Q: The target is a thioredoxin domain-containing protein, with this sequence: MNRIRFVKHIVGAALLAASAATFAGEVPFTQASFDQTVSSGRPAVVYLHASWCPTCRVQKPIVDRLSADPKLKQVTIFIADYDAEAKLKRELKVTQQSTFVVFKDGHEVARSTGQTQEATIRAVFEQAL

The starting minibinder has this sequence: SPLSREDRRYFRSLLREYYQYARQLAAAERSGGDPEEIEQLRQMIRLYREAYERRFARALRQQ

Modelled complex:
């Protein structure tokens, strides 16, 4: 009679939750990883980026510095190709590259477009926390 | 016209951004805005002009 198997499943779930809390950094956008991050309540920023865009060229080094900042280590920064991510753009109603969309506790809390000052971009990213 | 659909999309986007910064600069100069903000807006306008010129040269080479 198999009455002992129920206890072993509870321990595994707790370890997975702890591991998810350490994920951070810049990652290429995929719909699956973005959906999983936001649905789990983890902080995230989606960056709609285009390599031909001068504003994005100013923004990208700032985003790279922010992604390495220990204060933002919990925030997953998704780099999304503005020219390729039609579904994402429709879902978020983003119509312009150089846009940040910020997520906290499973929902959008802020967005900005066209900002090029590090202090301003940092303030927007920190709303994920 | 030898311009591809992709090139036309990029030129339209570059011009849209250029006009947005040009409009912001004009407003800031009229209102006596922050000199540092005005200089940043002038730099962004220059970057968009250069990007337009660079993309136009690329389009000519691909003919």
């Amino acid at each position: 009679m198999n009455r002992i198997r129920f206890v072993k499943h509870i321990v595994g779930a707790a370890l997975l939750a702890a591991s998810a809390a350490t994920f951070a950094g810049e990652v290429p956008f995929t719909q699956a990883s973005f959906d999983q991050t936001v649905s789990s309540g983890r902080p995230a920023v989606v960056y709609l980026h285009a390599s031909w865009c001068p504003t994005c060229r100013v923004q990208k080094p700032i985003v790279d510095r922010l992604s390495a900042d220990p204060k933002l280590k919990q925030v997953t920064i998704f780099i999304a190709d503005y020219d390729a991510e039609a579904k994402l753009k429709r879902e978020l109603k983003v119509t312009q590259q150089s846009t940040f969309v910020v997520f906290k506790d499973g929902h959008e809390v802020a967005r900005s477009t066209g900002q090029t000052q590090e202090a301003t971009i940092r303030a927007v990213f920190e709303q994920a926390l | 016209s030898p311009l591809s659909r992709e090139d036309r999309r990029y030129f339209r986007s570059l011009l849209r951004e250029y006009y947005q910064y040009a409009r912001q600069l004009a407003a800031a100069e009229r209102s006596g805005g922050d000199p540092e903000e005005i200089e940043q807006l002038r730099q962004m306008i220059r970057l968009y002009r250069e990007a337009y010129e660079r993309r136009f040269a690329r389009a000519l080479r691909q003919q």

A: Every structure and every change in binding discussed here is a prediction, not a measurement.

Q: What happens on swapping the binder's tyrosine 10 to aspartate, in helix 1?

A: The starting design cannot be placed reliably on the target, so Tyr10 has no known partners. The swap is predicted to be neutral. Trading the ring for a negative charge leaves the placement uncertain, and the starting design remains the reference, the best so far, on which each new variant is built.

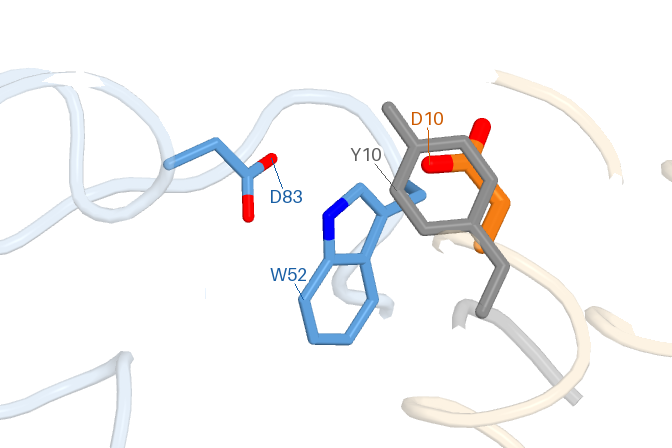
Tyrosine 10 to aspartate, with the old side chain in gray, the new one in orange and target residues Trp52 and Asp83 in blue. These views use one predicted model apiece and draw its polar contacts as dashes; a bond that most other predictions lack is treated as absent in the text.

Q: What about proline 2 to glycine?

A: Pro2 sits in a loop at the start of the binder, with no contacts that can be assigned. The variant ranks about level with the reference. Glycine frees the backbone, but no clear binding mode appears.

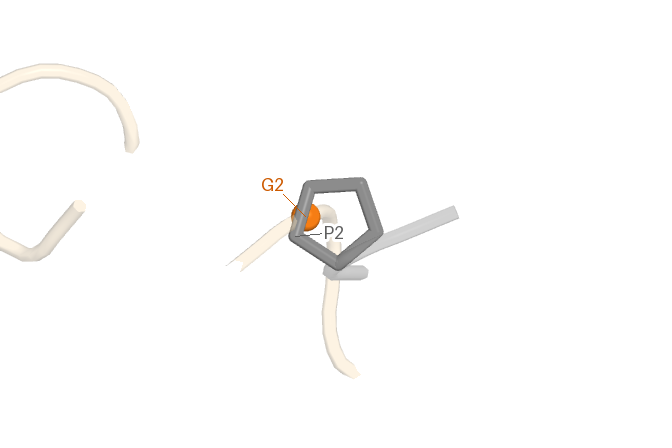
Proline 2 to glycine, with no target residue near enough to draw.

Q: And glutamate 6 to lysine, in helix 1?

A: What Glu6 touches is also unknown. Reversing its charge is predicted to be neutral, and the binder's position stays unresolved.

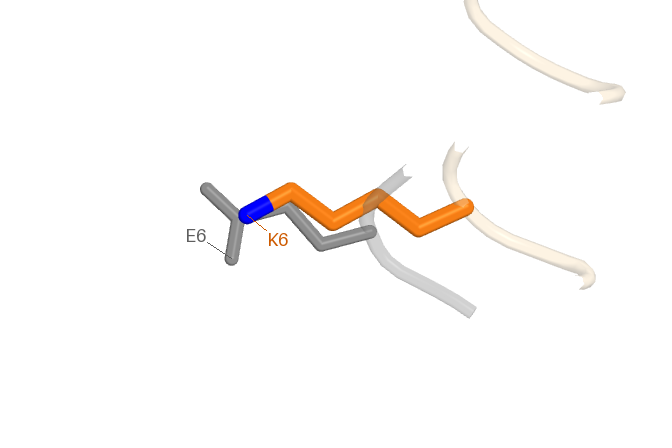
Glutamate 6 to lysine, with no target residue close enough to show.

Q: How does arginine 16 to asparagine fare?

A: Arg16, further along helix 1, has no dependable contacts either. A short, uncharged amide is predicted to be tolerated here, without a gain or a clearer fit.

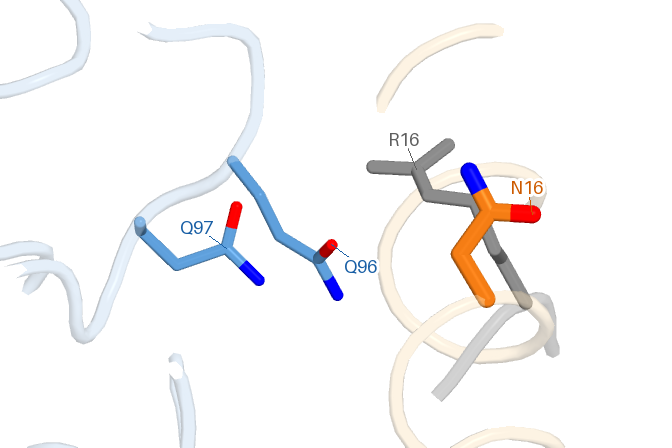
Arginine 16 to asparagine, shown with the target's Gln96 and Gln97.

Q: What does serine 13 to alanine do?

A: The partners of Ser13, in helix 1, are uncertain, and the ranking is essentially unchanged. Alanine generally favors a helix, but the binder still finds no definite place on the target.

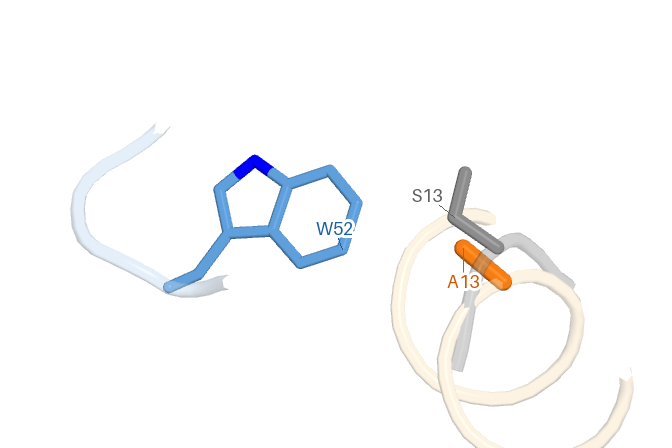
Serine 13 to alanine, shown with the target's Trp52.

Q: In helix 2, what comes of tyrosine 48 to asparagine?

A: The contacts of Tyr48 cannot be read from the starting design. This variant ranks lower. Losing the large aromatic ring may be the cost, though neither design is placed well enough to show why.

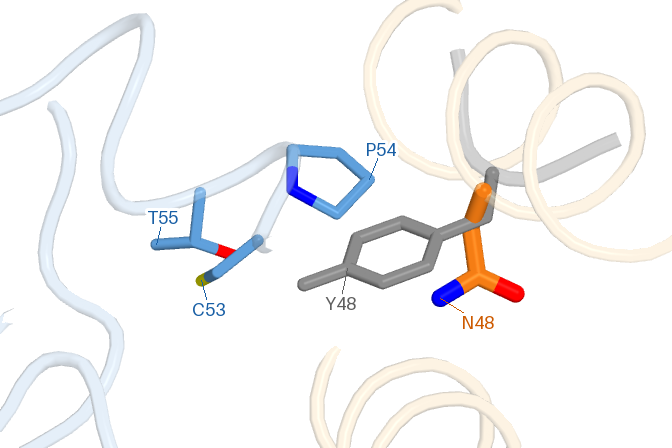
Tyrosine 48 to asparagine, with target residues Cys53, Pro54 and Thr55.

Q: What about tyrosine 21 to phenylalanine?

A: Tyr21 lies in helix 1, again without assignable partners. Removing its hydroxyl is predicted to be neutral. The complex remains ill defined, and the starting design is still the reference.

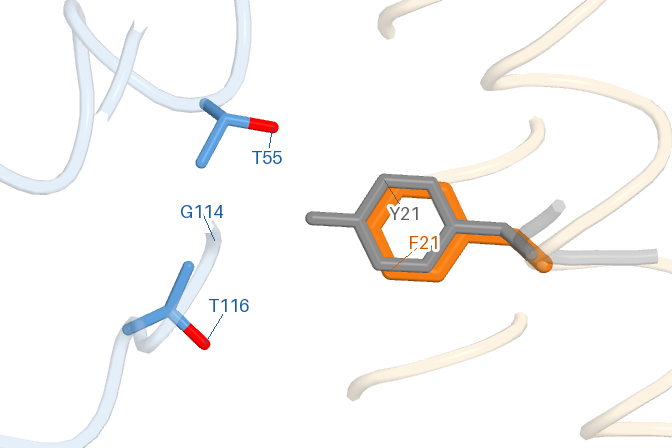
Tyrosine 21 to phenylalanine, with target residues Thr55, Gly114 and Thr116.

Q: And glutamate 17 to serine?

A: Glu17, in helix 1, has no established contacts. The swap is predicted to be strongly beneficial, and this variant becomes the reference. The binder now takes a definite position, with Ser17 hydrogen bonding to the target's Gln96 and Gln97. A small hydroxyl probably fits against this loop where a longer, charged side chain would be crowded or costly to shield from water.

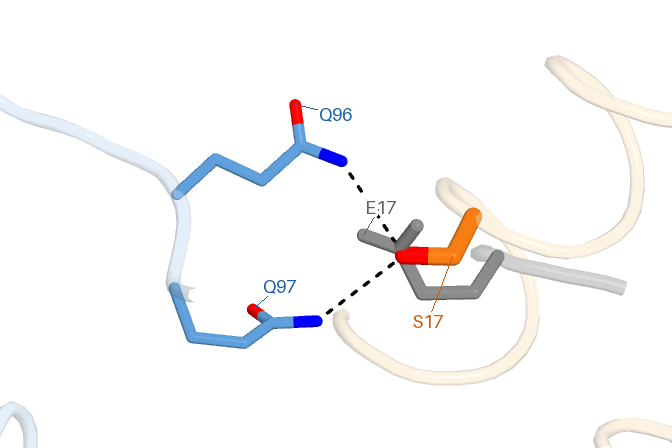
Glutamate 17 to serine, with target residues Gln96 and Gln97.

Q: With Ser17 in place, what does methionine 44 to asparagine do?

A: Met44, in helix 2, rests against the target's Pro54, Thr55, Val58 and Thr116. The variant ranks higher and is the new reference. Asn44 touches Thr55 and hydrogen bonds both to it and to the backbone of the target's Gly114.

The binder also shifts. Its Leu14 now meets the target's Pro54, and its Gln20 and Tyr21 meet Gln96. In exchange, its Arg16 loses a hydrogen bond to the Thr95 backbone and its contact with Gln96, while Ser17 no longer bonds to Gln96. A short amide seems to suit the polar groups here, though the rearrangement may supply part of the gain.

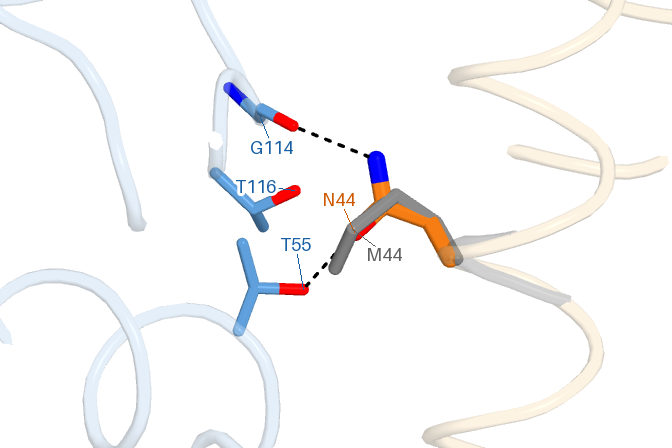
Methionine 44 to asparagine, with the old binder laid onto the new pose and target residues Thr55, Gly114 and Thr116.

Q: What if that position goes from asparagine 44 to serine?

A: Asn44 links the target's Thr55 and Gly114. The swap is predicted to be severely damaging, so asparagine stays. Ser44 keeps those hydrogen bonds but loses the snug contact with Thr55. The binder's Gln40 lets go of Gly114 and touches Gln117, while its Tyr21 leaves Gln96 for Thr55 and Gly114. Hydrogen bonding alone is apparently not enough, and asparagine's size may help seat its neighbors.

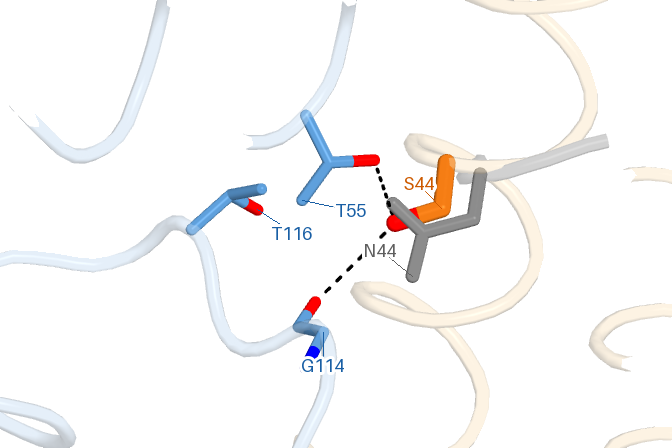
Asparagine 44 to serine, with target residues Thr55, Gly114 and Thr116.

Q: How does tyrosine 48 to arginine turn out?

A: In the reference, Tyr48 lies against the target's Pro54 and hydrogen bonds to Gln97. The variant ranks far lower and can no longer be placed reliably. A flexible, charged side chain is probably a poor substitute for a flat ring against proline, which fits the earlier loss with asparagine.

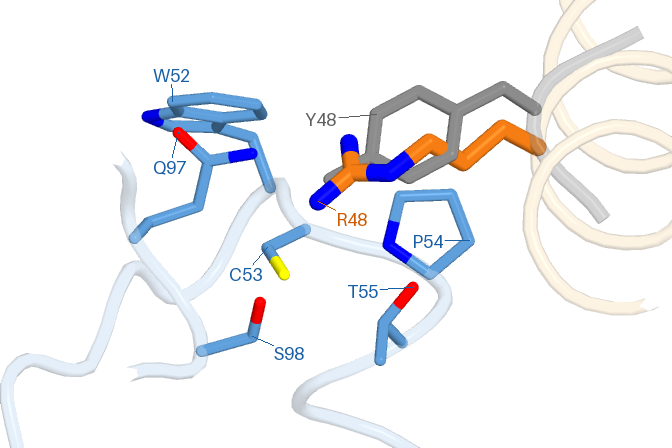
Tyrosine 48 to arginine, laid onto the earlier design's pose, with target residues including Trp52, Pro54 and Gln97.

Q: What about glutamine 40 to tyrosine, also in helix 2?

A: Gln40 nestles against the target's Gly114 and Gln115, hydrogen bonding to the backbones of Gly114 and Thr116 and to the Thr116 side chain. The swap is predicted to be deleterious. Tyr40 keeps only the contact with Gln115. The binder's Leu47 reaches Pro54, but its Tyr21 loses Gln96. The likely cost is the amide, which can donate and accept hydrogen bonds along the loop in a way the bulky ring does not reproduce.

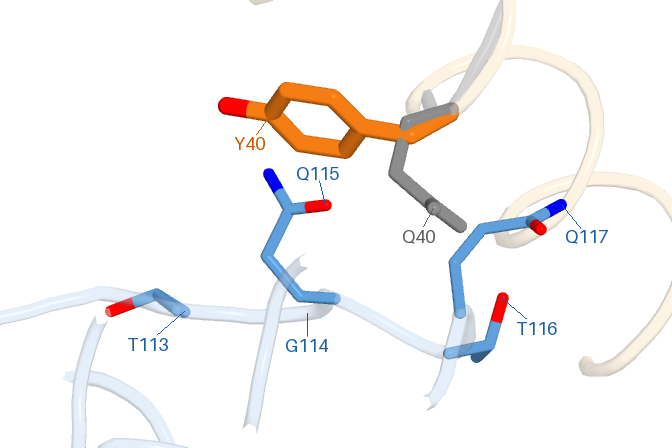
Glutamine 40 to tyrosine, with the target's stretch from Thr113 to Gln117.

Q: And tyrosine 48 to phenylalanine?

A: Tyr48 contacts the target's Pro54 and bonds to Gln97. Removing its hydroxyl is predicted to be tolerated, and the reference is unchanged. Phe48 loses that bond but lies against Trp52, Cys53 and Pro54. The binder's Ser17 also touches Trp52, and its Tyr21 trades contact with Gln96 for a hydrogen bond to Thr55. Taken with asparagine and arginine, this suggests that the ring matters more than the hydroxyl.

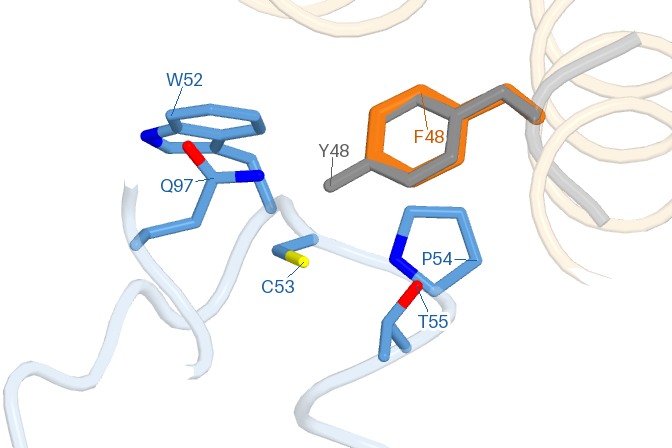
Tyrosine 48 to phenylalanine, with target residues including Trp52, Cys53, Pro54 and Gln97.

Q: Back in helix 1, what does tyrosine 10 to tryptophan do?

A: Tyr10 leans on the target's Trp52. The variant ranks about the same and is not carried forward. Trp10 keeps that contact, and the binder's Ser17 also meets Trp52, but the larger ring seems to add little.

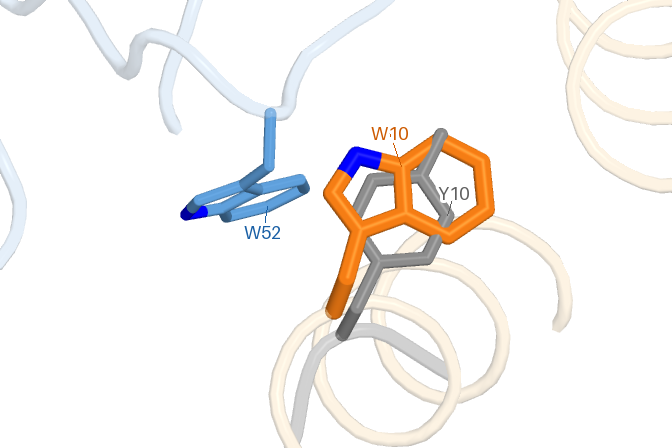
Tyrosine 10 to tryptophan, shown with the target's Trp52.

Q: What comes of leucine 47 to phenylalanine?

A: Leu47, in helix 2, touches Val58 in a helix of the target. This swap is predicted to be highly deleterious, leaving the binder without a trustworthy placement. Both side chains are hydrophobic, so shape is the likelier problem: the rigid ring may not fit where leucine does.

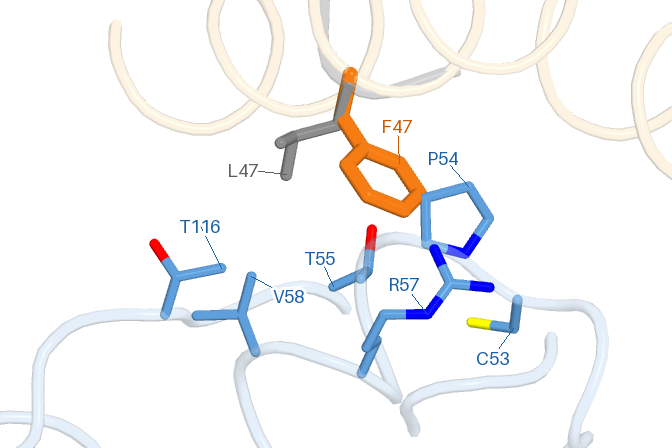
Leucine 47 to phenylalanine, laid onto the earlier design's pose, with target residues including Pro54, Arg57 and Val58.

Q: How about serine 13 to asparagine?

A: Ser13 now sits against the target's Trp52. The swap is predicted to be advantageous, and Asn13 joins Ser17 and Asn44 in the reference. It touches the same tryptophan, so the contacts do not explain the gain. The amide may simply cover the ring better than a smaller side chain.

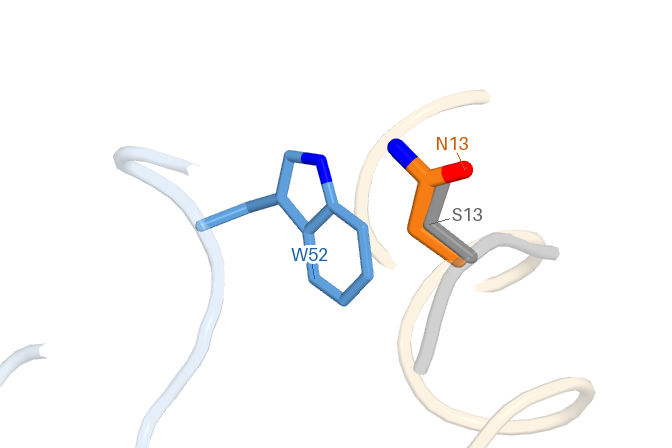
Serine 13 to asparagine, shown with the target's Trp52.

Q: What happens with glutamine 20 to leucine?

A: Gln20, in helix 1, hydrogen bonds to the backbone of the target's Thr95 and rests against Gln96. The swap is predicted to be neutral, so glutamine stays. Leu20 keeps the Gln96 contact without the bond, and the binder's Tyr21 loses a hydrogen bond to the target's Ser98. Those bonds may contribute little, or leucine's nonpolar surface may make up for them.

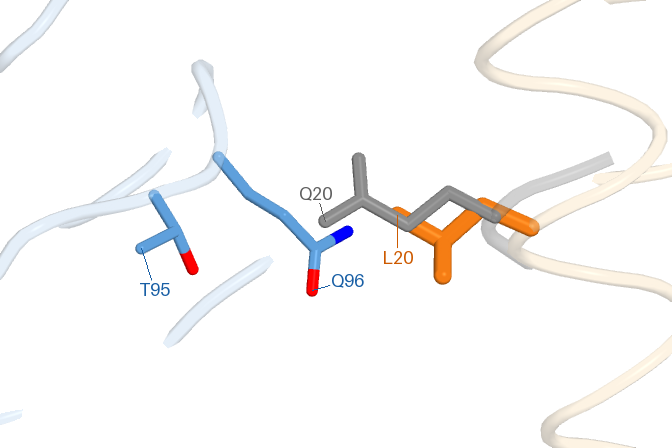
Glutamine 20 to leucine, with target residues Thr95 and Gln96.

Q: And tyrosine 10 to phenylalanine?

A: Tyr10 still contacts the target's Trp52. The variant ranks alongside the reference, which keeps tyrosine. Phe10 holds on to Trp52, although the binder's Leu14 loses touch with Pro54. As tryptophan is also tolerated, any of these aromatic rings appears to serve.

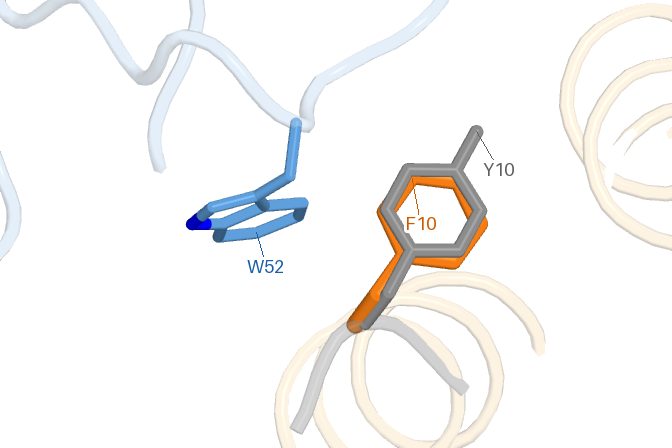
Tyrosine 10 to phenylalanine, shown with the target's Trp52.

Q: Which design ranks highest overall?

A: It is the one combining glutamate 17 to serine, methionine 44 to asparagine and serine 13 to asparagine. It ranks far higher than the starting design, and its interface is predicted with confidence.

Its sequence is: SPLSREDRRYFRNLLRSYYQYARQLAAAERSGGDPEEIEQLRQNIRLYREAYERRFARALRQQ

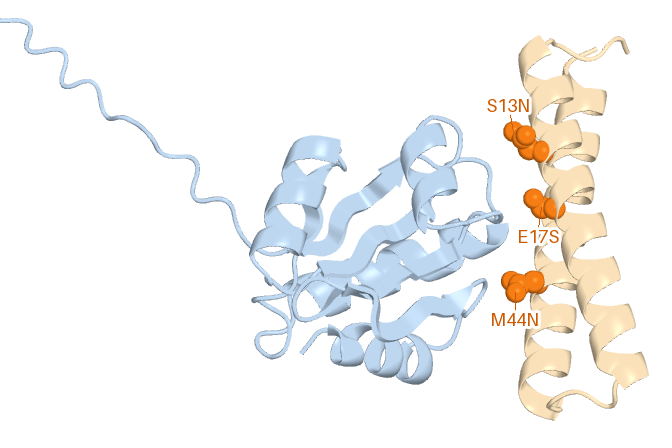
The whole final complex, with the target in pale blue, the binder in pale orange and the side chains that differ from the start as orange spheres.

Q: What does this target want from a binder?

A: The predictions favor uncharged polar side chains of the proper length against the target's loops. In the binder's helix 1, that means a small serine at position 17, bonding to Gln97. In helix 2, it means amides: Gln40 along the loop from Gly114 to Thr116, and Asn44 bridging Thr55 and Gly114.

Around the target's Trp52, Pro54 and Val58, they favor a close match in shape, with tyrosine or phenylalanine at binder position 48, leucine at 47 and asparagine at 13. Position 10 accepts tyrosine, phenylalanine or tryptophan, and position 20 takes glutamine or leucine. Neutral swaps made before the binder has a definite placement say little about what the finished interface tolerates.

The predictions argue against glutamate at 17, methionine or serine at 44, asparagine or arginine at 48, and bulky rings such as tyrosine at 40 or phenylalanine at 47.